# A helical minibinder against an AraC family transcriptional regulator

A leucine sits at the centre of this site, on a loop just after a pair of prolines. It belongs to the target, an AraC family transcriptional regulator (possibly just one domain of it), whose N-terminal tail runs alongside.

Target sequence: MPGSIDKAPRHDEATGWSSTAISYQRGEADPPHHHVEGQLLFATRGVMLVQTESDRWVIPPQRALWLPPLHIHSYHLLSQTDLRAIYFSSSLIAECTSFTKSQQVHVITATPLVKELIAGLFSEEYARPSQRKIALLLLEILSEAPPLTMALPMPNDERLFSAARSLLVNQRWEASLSELAFMSAMSERTFSRLFMKDTGFSFRTWKQRARICASLDLLANGVPIKQVAYQLGFSCPAAFTAAFRCILGATPRDYVP

The 63-residue binder faces this surface with its first and third helices.

Starting design: MSSRFYRKEIYDLLDYLEKVYPDDEEIQELLRELRREVERDKDFNEKSFERLVRRLYRAIRKR

Predicted complex (target, then binder):
Amino acid sequence: MPGSIDKAPRHDEATGWSSTAISYQRGEADPPHHHVEGQLLFATRGVMLVQTESDRWVIPPQRALWLPPLHIHSYHLLSQTDLRAIYFSSSLIAECTSFTKSQQVHVITATPLVKELIAGLFSEEYARPSQRKIALLLLEILSEAPPLTMALPMPNDERLFSAARSLLVNQRWEASLSELAFMSAMSERTFSRLFMKDTGFSFRTWKQRARICASLDLLANGVPIKQVAYQLGFSCPAAFTAAFRCILGATPRDYVP
Amino acid sequence: MSSRFYRKEIYDLLDYLEKVYPDDEEIQELLRELRREVERDKDFNEKSFERLVRRLYRAIRKR
Repeated sequence: MPGSIDKAPRHDEATGWSSTAISYQRGEADPPHHHVEGQLLFATRGVMLVQTESDRWVIPPQRALWLPPLHIHSYHLLSQTDLRAIYFSSSLIAECTSFTKSQQVHVITATPLVKELIAGLFSEEYARPSQRKIALLLLEILSEAPPLTMALPMPNDERLFSAARSLLVNQRWEASLSELAFMSAMSERTFSRLFMKDTGFSFRTWKQRARICASLDLLANGVPIKQVAYQLGFSCPAAFTAAFRCILGATPRDYVP
Repeated sequence: MSSRFYRKEIYDLLDYLEKVYPDDEEIQELLRELRREVERDKDFNEKSFERLVRRLYRAIRKR
């Protein structure tokens, strides 16, 4: 589907940036579009399905997503989402001479420093010259961040995508490879081959990562760790904590609000 | 592009990207095509511009 280009800039002409807080209900969407600004998306809670021409990712909360200038994108909210969007003019981006990664879509971990800098661009307590320095520092940190694959890649094949999305939306953590292959009108062999090709993971490994991705939203919404483990189908909280640490390199307690 | 400010922002972005990929002829040609499309102003074709942007980012991803 074609995307539309914005007819007016989203950034403030005087400062070179802008910030917008948006709350979405589950199932709401932002249609395909593009704009001259580079865009940083950060959800305090909620899970987003982000789509570009070539790629689809599920982005959990507490991750900052970078979308390059003019890059065509859309997103669908898989849960109730509180989104923070920051737009950066090409002029501000150009001031960051090490910003070569700004030309690719990527995801970074929102460290405590990054989260406070984002919050500073939503605060009325700071003068515009100070907020401009915050925006430039965010761009510098983004350019220095190692590429992270903390987002959940989604299949490119539409039948696999529909099955994978259904699993996430309906929280069907016990769904087997056989069930998804059936939903996709494929043999198990074909499903496994295409799933690995499209996502880079076996279905089993992908599903474990999907459960940990979903846990970030539950934690962001204040669900107790024991209950999170139960809801995601782990045998016990220790099993959940182990998988969480294996995939994210941190403990669930580090993500409790 | 409908405003002088907005067109300036696109030109600035194109100038920046030319510096990021100085020796990449495929990307340079796509950037020249994008610049030509923006220069059409009232004859600006949104679908043509979108197609060029998609081609640009496909090329960038390969690198």

Every structure and outcome here is a computed prediction, and nothing has been measured at the bench. In each round a script changes the incumbent, the best design so far. Target residues are marked as such; the others are the binder's.

## The central loop and its neighbours

Round 1 makes p.Leu13Gln/p.Phe49Gly/p.Ile60Thr. Leu13, in helix 1, rests on target Pro69, Leu70 (the central leucine) and Ser90. In helix 3, Phe49 covers target Ile5, His34 and Leu70, and Ile60 meets target Gln103. Computed binding drops sharply. The model finds no reliable placement, probably because so much nonpolar surface disappears at once.

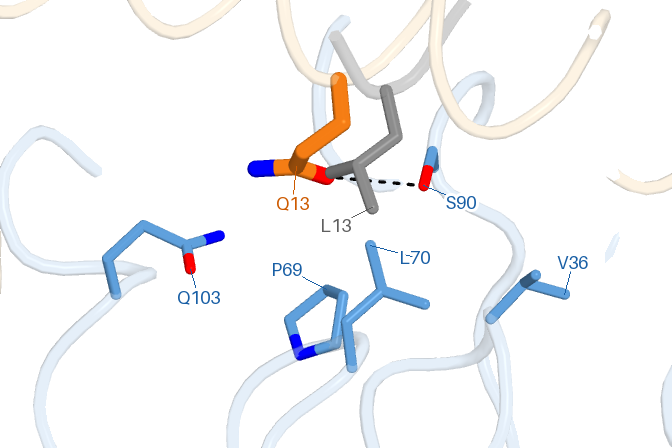
The p.Leu13Gln change, with the old side chain gray, the new one orange and target residues, including Pro69, Leu70 and Ser90, blue. Here and below, any dashes link polar atoms that lie close in one sampled model; some don't hold up in repeat predictions, and the text doesn't count them.

Round 2 brings p.Tyr16Ala/p.Tyr57Lys. Tyr16 leans on target Ile93 and Ala94, while Tyr57 lies against target Pro68 and His71 and hydrogen-bonds to the backbone of target Pro69. The variant comes out behind in the prediction. It has no trustworthy pose, and losing either ring could be responsible.

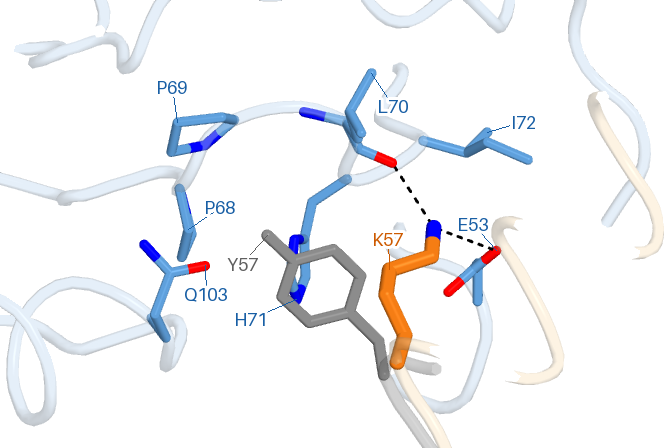
The p.Tyr57Lys change beside target Pro68, Pro69 and His71.

Round 3 is p.Phe5Tyr/p.Glu46Arg/p.Val53Leu. Phe5 touches target Pro9, His11 and Glu13, Glu46 hydrogen-bonds to the backbone of target Ile5, and Val53 contacts target His34 and Leu70. By the model, this design is less likely to bind. Tyr5 adds a hydrogen bond to target His11, but Arg46 only grazes the tail and Phe49 leaves target His34 and Leu70. A positive charge near target Lys7 may be unwelcome.

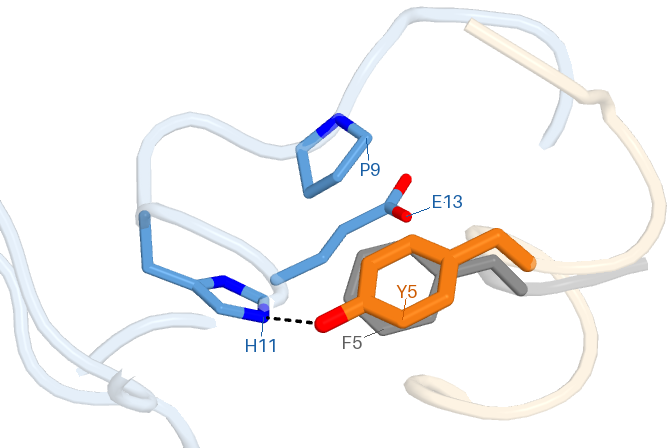
The p.Phe5Tyr change with target Pro9, His11 and Glu13.

Round 4 pairs p.Leu17Val/p.Phe44Tyr. Leu17 reaches target Gln103, whereas Phe44, in a loop, has no lasting partner on the target. Computed binding goes down. Neither new residue holds a contact, and Tyr6 and Glu9 slip off target Val36. Valine may be too short to span the gap.

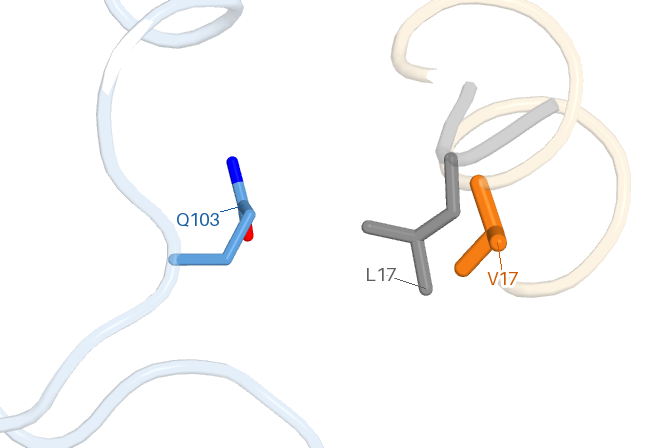
The p.Leu17Val change near target Gln103.

Round 5 tries p.Tyr6Asp/p.Glu46Phe/p.Phe49Thr. Tyr6 nestles among target Ala8, Pro9 and Val36 and bonds to the backbone of target Asp6; Glu46 and Phe49 both touch target Ile5. The prediction puts the variant behind. Phe46 takes over the former partners of Phe49, but Asp6 and Thr49 make no stable contact, so one new ring apparently cannot replace two.

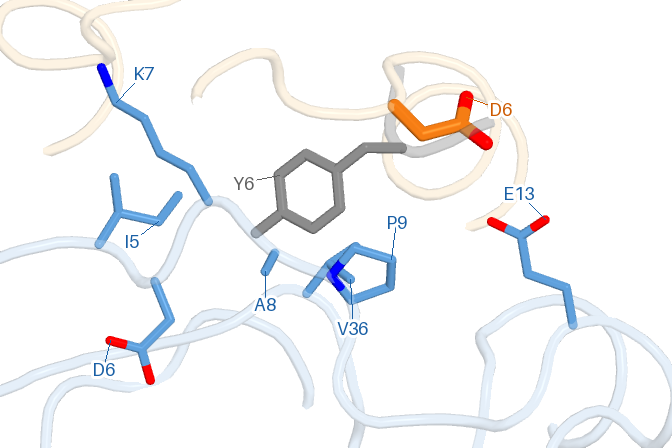
The p.Tyr6Asp change with target Asp6, Ala8, Pro9 and Val36.

Round 6 makes p.Leu13Lys/p.Arg61Lys. Leu13 lies on the central loop, and Arg61 forms a salt bridge with target Asp55. The design is far less likely to bind, by the model. No dependable pose emerges. Lys61 preserves the charge, so the likelier cause is Lys13 pressing a charged group against nonpolar surface.

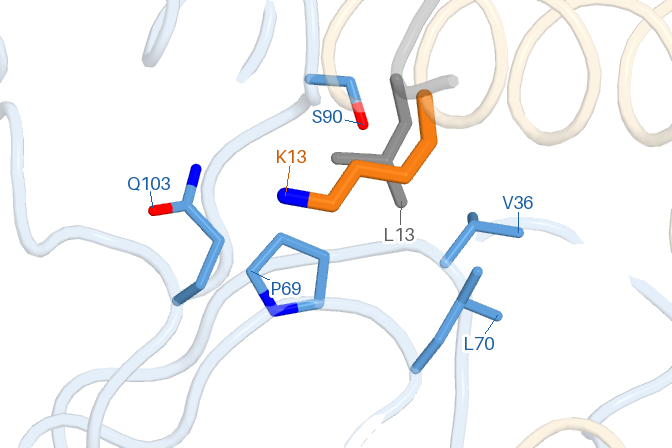
The p.Leu13Lys change facing target Val36, Pro69 and Leu70.

## Along the two helix faces

Round 7 combines p.Tyr16His/p.Val53Leu/p.Arg61Lys. Tyr16 contacts target Ile93 and Ala94, Val53 target His34 and Leu70, and Arg61 target Asp55. The prediction is about level, and the starting design remains the incumbent. Leu53 extends to target Ile72 and Lys61 keeps the salt bridge, while His16 only brushes the loop around target Ser102. Small gains and losses may cancel.

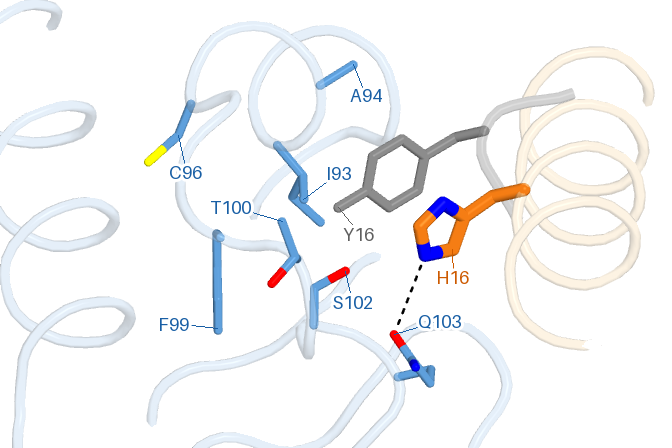
The p.Tyr16His change among target Ile93, Ala94, Thr100, Ser102 and Gln103.

Round 8 is p.Arg54Asn/p.Arg61Pro. Arg54 pairs with target Glu53, touches target Ile72 and bonds to the backbone of target Met1; Arg61 pairs with target Asp55. Computed binding falls. Both salt bridges vanish, and new contacts with target Gln104 seem not to compensate. Proline may also strain the end of the helix.

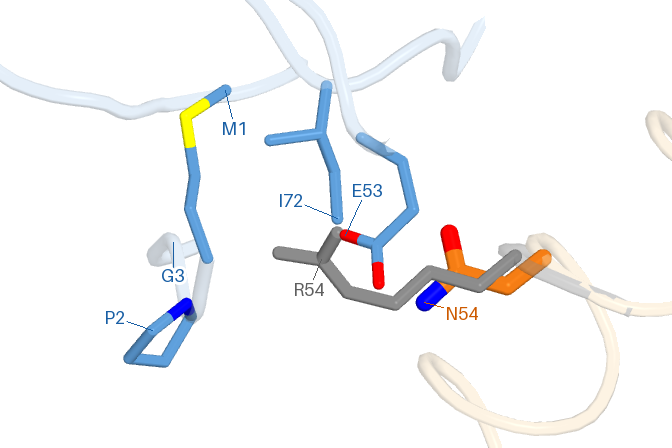
The p.Arg54Asn change with target Met1, Glu53 and Ile72.

Round 9 introduces p.Tyr6Met/p.Glu9Gln/p.Glu50Leu. Tyr6 lies along the tail, Glu9 hydrogen-bonds to target Ser90, and Glu50 contacts target Pro2, Ile72 and the Gly3 backbone. This variant trails the incumbent in the prediction. The binder shifts: Met6 touches target Lys7 and Ala8, Gln9 bonds to target His11, and Leu50 is nearly free. The original hydrogen bonds may have helped set its position.

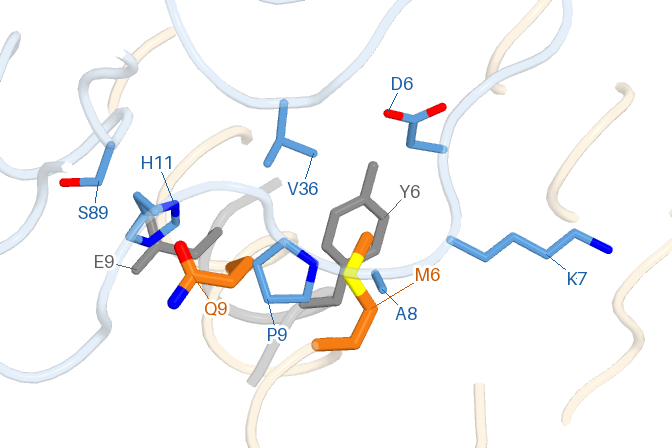
The p.Tyr6Met/p.Glu9Gln changes near target Lys7, Ala8, Pro9 and His11.

Round 10 makes p.Leu13Val/p.Arg61Lys. Leu13 sits on target Pro69, Leu70 and Ser90, and Arg61 bridges to target Asp55. The variant comes out ahead in the prediction and becomes the incumbent, carrying both changes forward. Val13 keeps those partners, adds target Val36 and makes a backbone hydrogen bond to target Ser90, which Glu9 releases. Lys61 retains the bridge, and Tyr16 now bonds to target Gln103. Considering glutamine and lysine at position 13, a compact nonpolar residue plausibly seats helix 1 better, although valine is never tested alone.

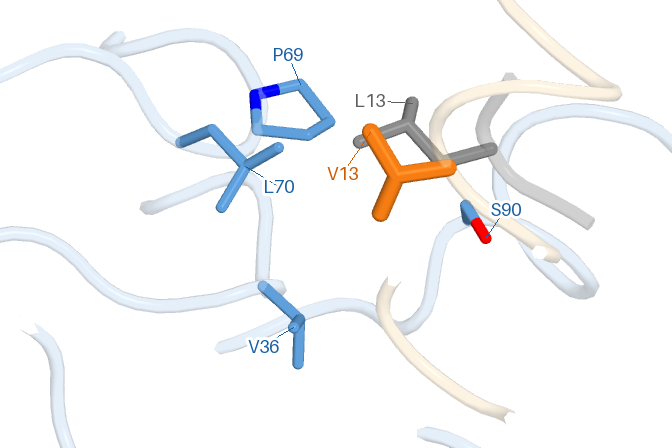
The p.Leu13Val change against target Val36, Pro69, Leu70 and Ser90.

## The target's tail and adjoining loops

Round 11 applies p.Tyr6Asp/p.Phe49Gln. In the new incumbent, Tyr6 runs along target Ile5 through Pro9, and Phe49 covers target Ile5, His34 and Leu70. Computed binding goes down steeply. The binder moves, Gln49 disengages, and Asp6 ends up near target Glu13. Lost aromatic packing and charge repulsion probably both contribute.

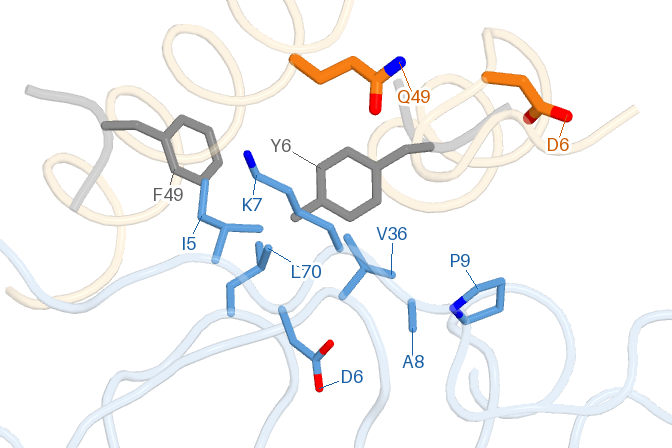
The p.Tyr6Asp/p.Phe49Gln changes with target Ile5, Pro9, Val36 and Leu70.

Round 12 tests p.Glu50Leu/p.Arg54Gln/p.Lys61Tyr. Glu50 bonds to the backbone of target Gly3, while Arg54 and Lys61 pair with target Glu53 and Asp55. The model makes this design less likely to bind. Leu50 and Gln54 still touch the target, and Tyr61 hydrogen-bonds to target His71 and the Val105 backbone, but the salt bridges are gone. As in round 8, this acidic edge seems to prefer positive partners.

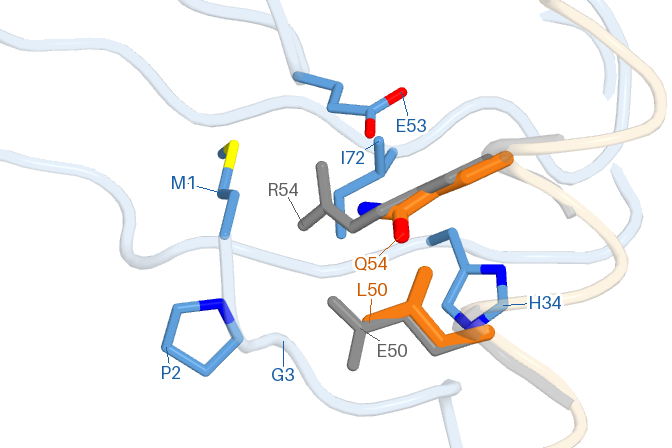
The p.Glu50Leu/p.Arg54Gln changes beside target Gly3, His34, Glu53 and Ile72.

Round 13 is p.Glu50His/p.Ile60Val/p.Arg63Pro. Glu50 holds the start of the tail, Ile60 meets target Gln103 and Gln104, and Arg63 skims the latter. The variant lands far behind in the prediction. His50 contacts target Asp6 and Ala8 instead, Val60 makes only glancing contact, and Pro63 has no steady partner. The interface appears to rearrange, but the contacts do not reveal which change is responsible.

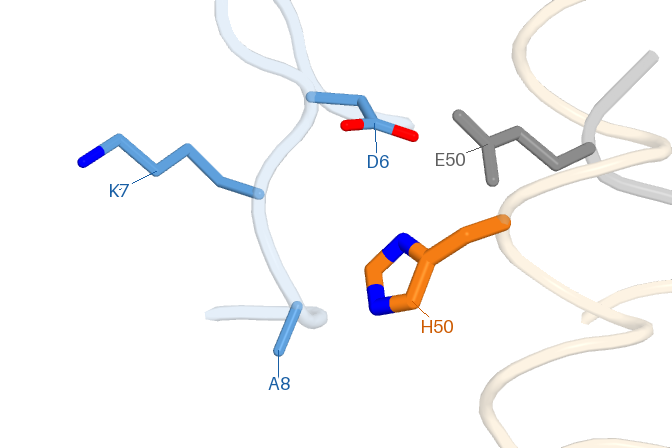
The p.Glu50His change near target Asp6, Lys7 and Ala8, with the old binder overlaid on the new pose.

Round 14 makes p.Glu50Arg/p.Tyr57Arg. Glu50 and Tyr57 bond to the backbones of target Gly3 and Pro69, respectively, and the ring rests on target Pro68 and His71. Binding is much less likely, by the model. The arginines keep both backbone bonds, yet position 57 loses target Pro68, position 50 loses target Pro2 and Ile72, and contacts around target Thr100 loosen. This suggests that hydrogen bonds need the accompanying shape and charge.

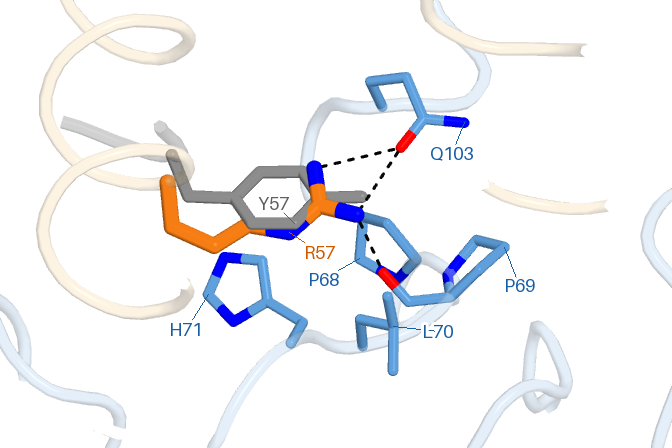
The p.Tyr57Arg change with target Pro68, Pro69, His71 and Gln103.

Round 15 brings p.Phe5Tyr/p.Lys8Arg/p.Val53Leu. Phe5 touches target Pro9 and Glu13, Lys8 has no consistent contact, and Val53 meets target Leu70 and Ile72. Computed binding goes up, and all three changes are kept. Tyr5 hydrogen-bonds to target His11 and Leu53 adds target His34, while Arg8 stays unengaged. Nearby, Arg7 forms a salt bridge with target Asp6, and Tyr6 moves its hydrogen bond to the backbone of target Val36. The added hydroxyl and longer leucine may explain the gain. Both also appear in round 3, which casts suspicion on Arg46 there, though the incumbents differ.

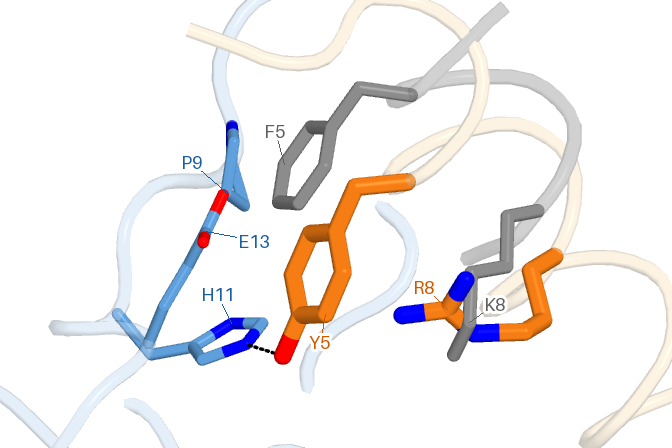
The p.Phe5Tyr/p.Lys8Arg changes with target Pro9, His11 and Glu13.

## The whole interface

The best design carries p.Phe5Tyr/p.Lys8Arg/p.Leu13Val/p.Val53Leu/p.Arg61Lys. It comes out far ahead of the start in the prediction, with a confidently modelled interface.

Final design: MSSRYYRREIYDVLDYLEKVYPDDEEIQELLRELRREVERDKDFNEKSFERLLRRLYRAIKKR

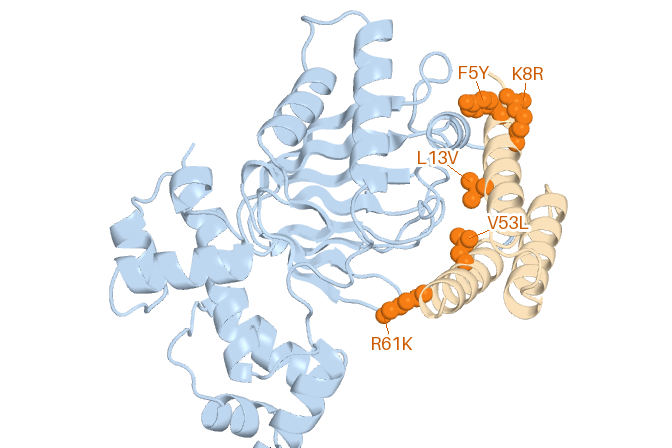
The final complex, with the target pale blue, the binder pale orange and side chains that differ from the start as orange spheres.

Because the changes come in groups, preferences at single positions remain inferences. The predictions favor a nonpolar centre around target His34, Pro69 and Leu70: compact Val13, aromatic Phe49, aliphatic Leu53, and Tyr57 with both its ring and its hydroxyl. Along the target's tail they favor tyrosines at 5 and 6, and toward target Gln103 they favor the reach of Tyr16 and Leu17. They also favor keeping Glu9 and Glu50, with positive residues at 54 and 61 opposite target Glu53 and Asp55.

The predictions argue against polar or charged residues at 13, aspartate at 6, arginine at 46, removing the rings at 49 and 57, and neutral replacements facing the target's acidic edge.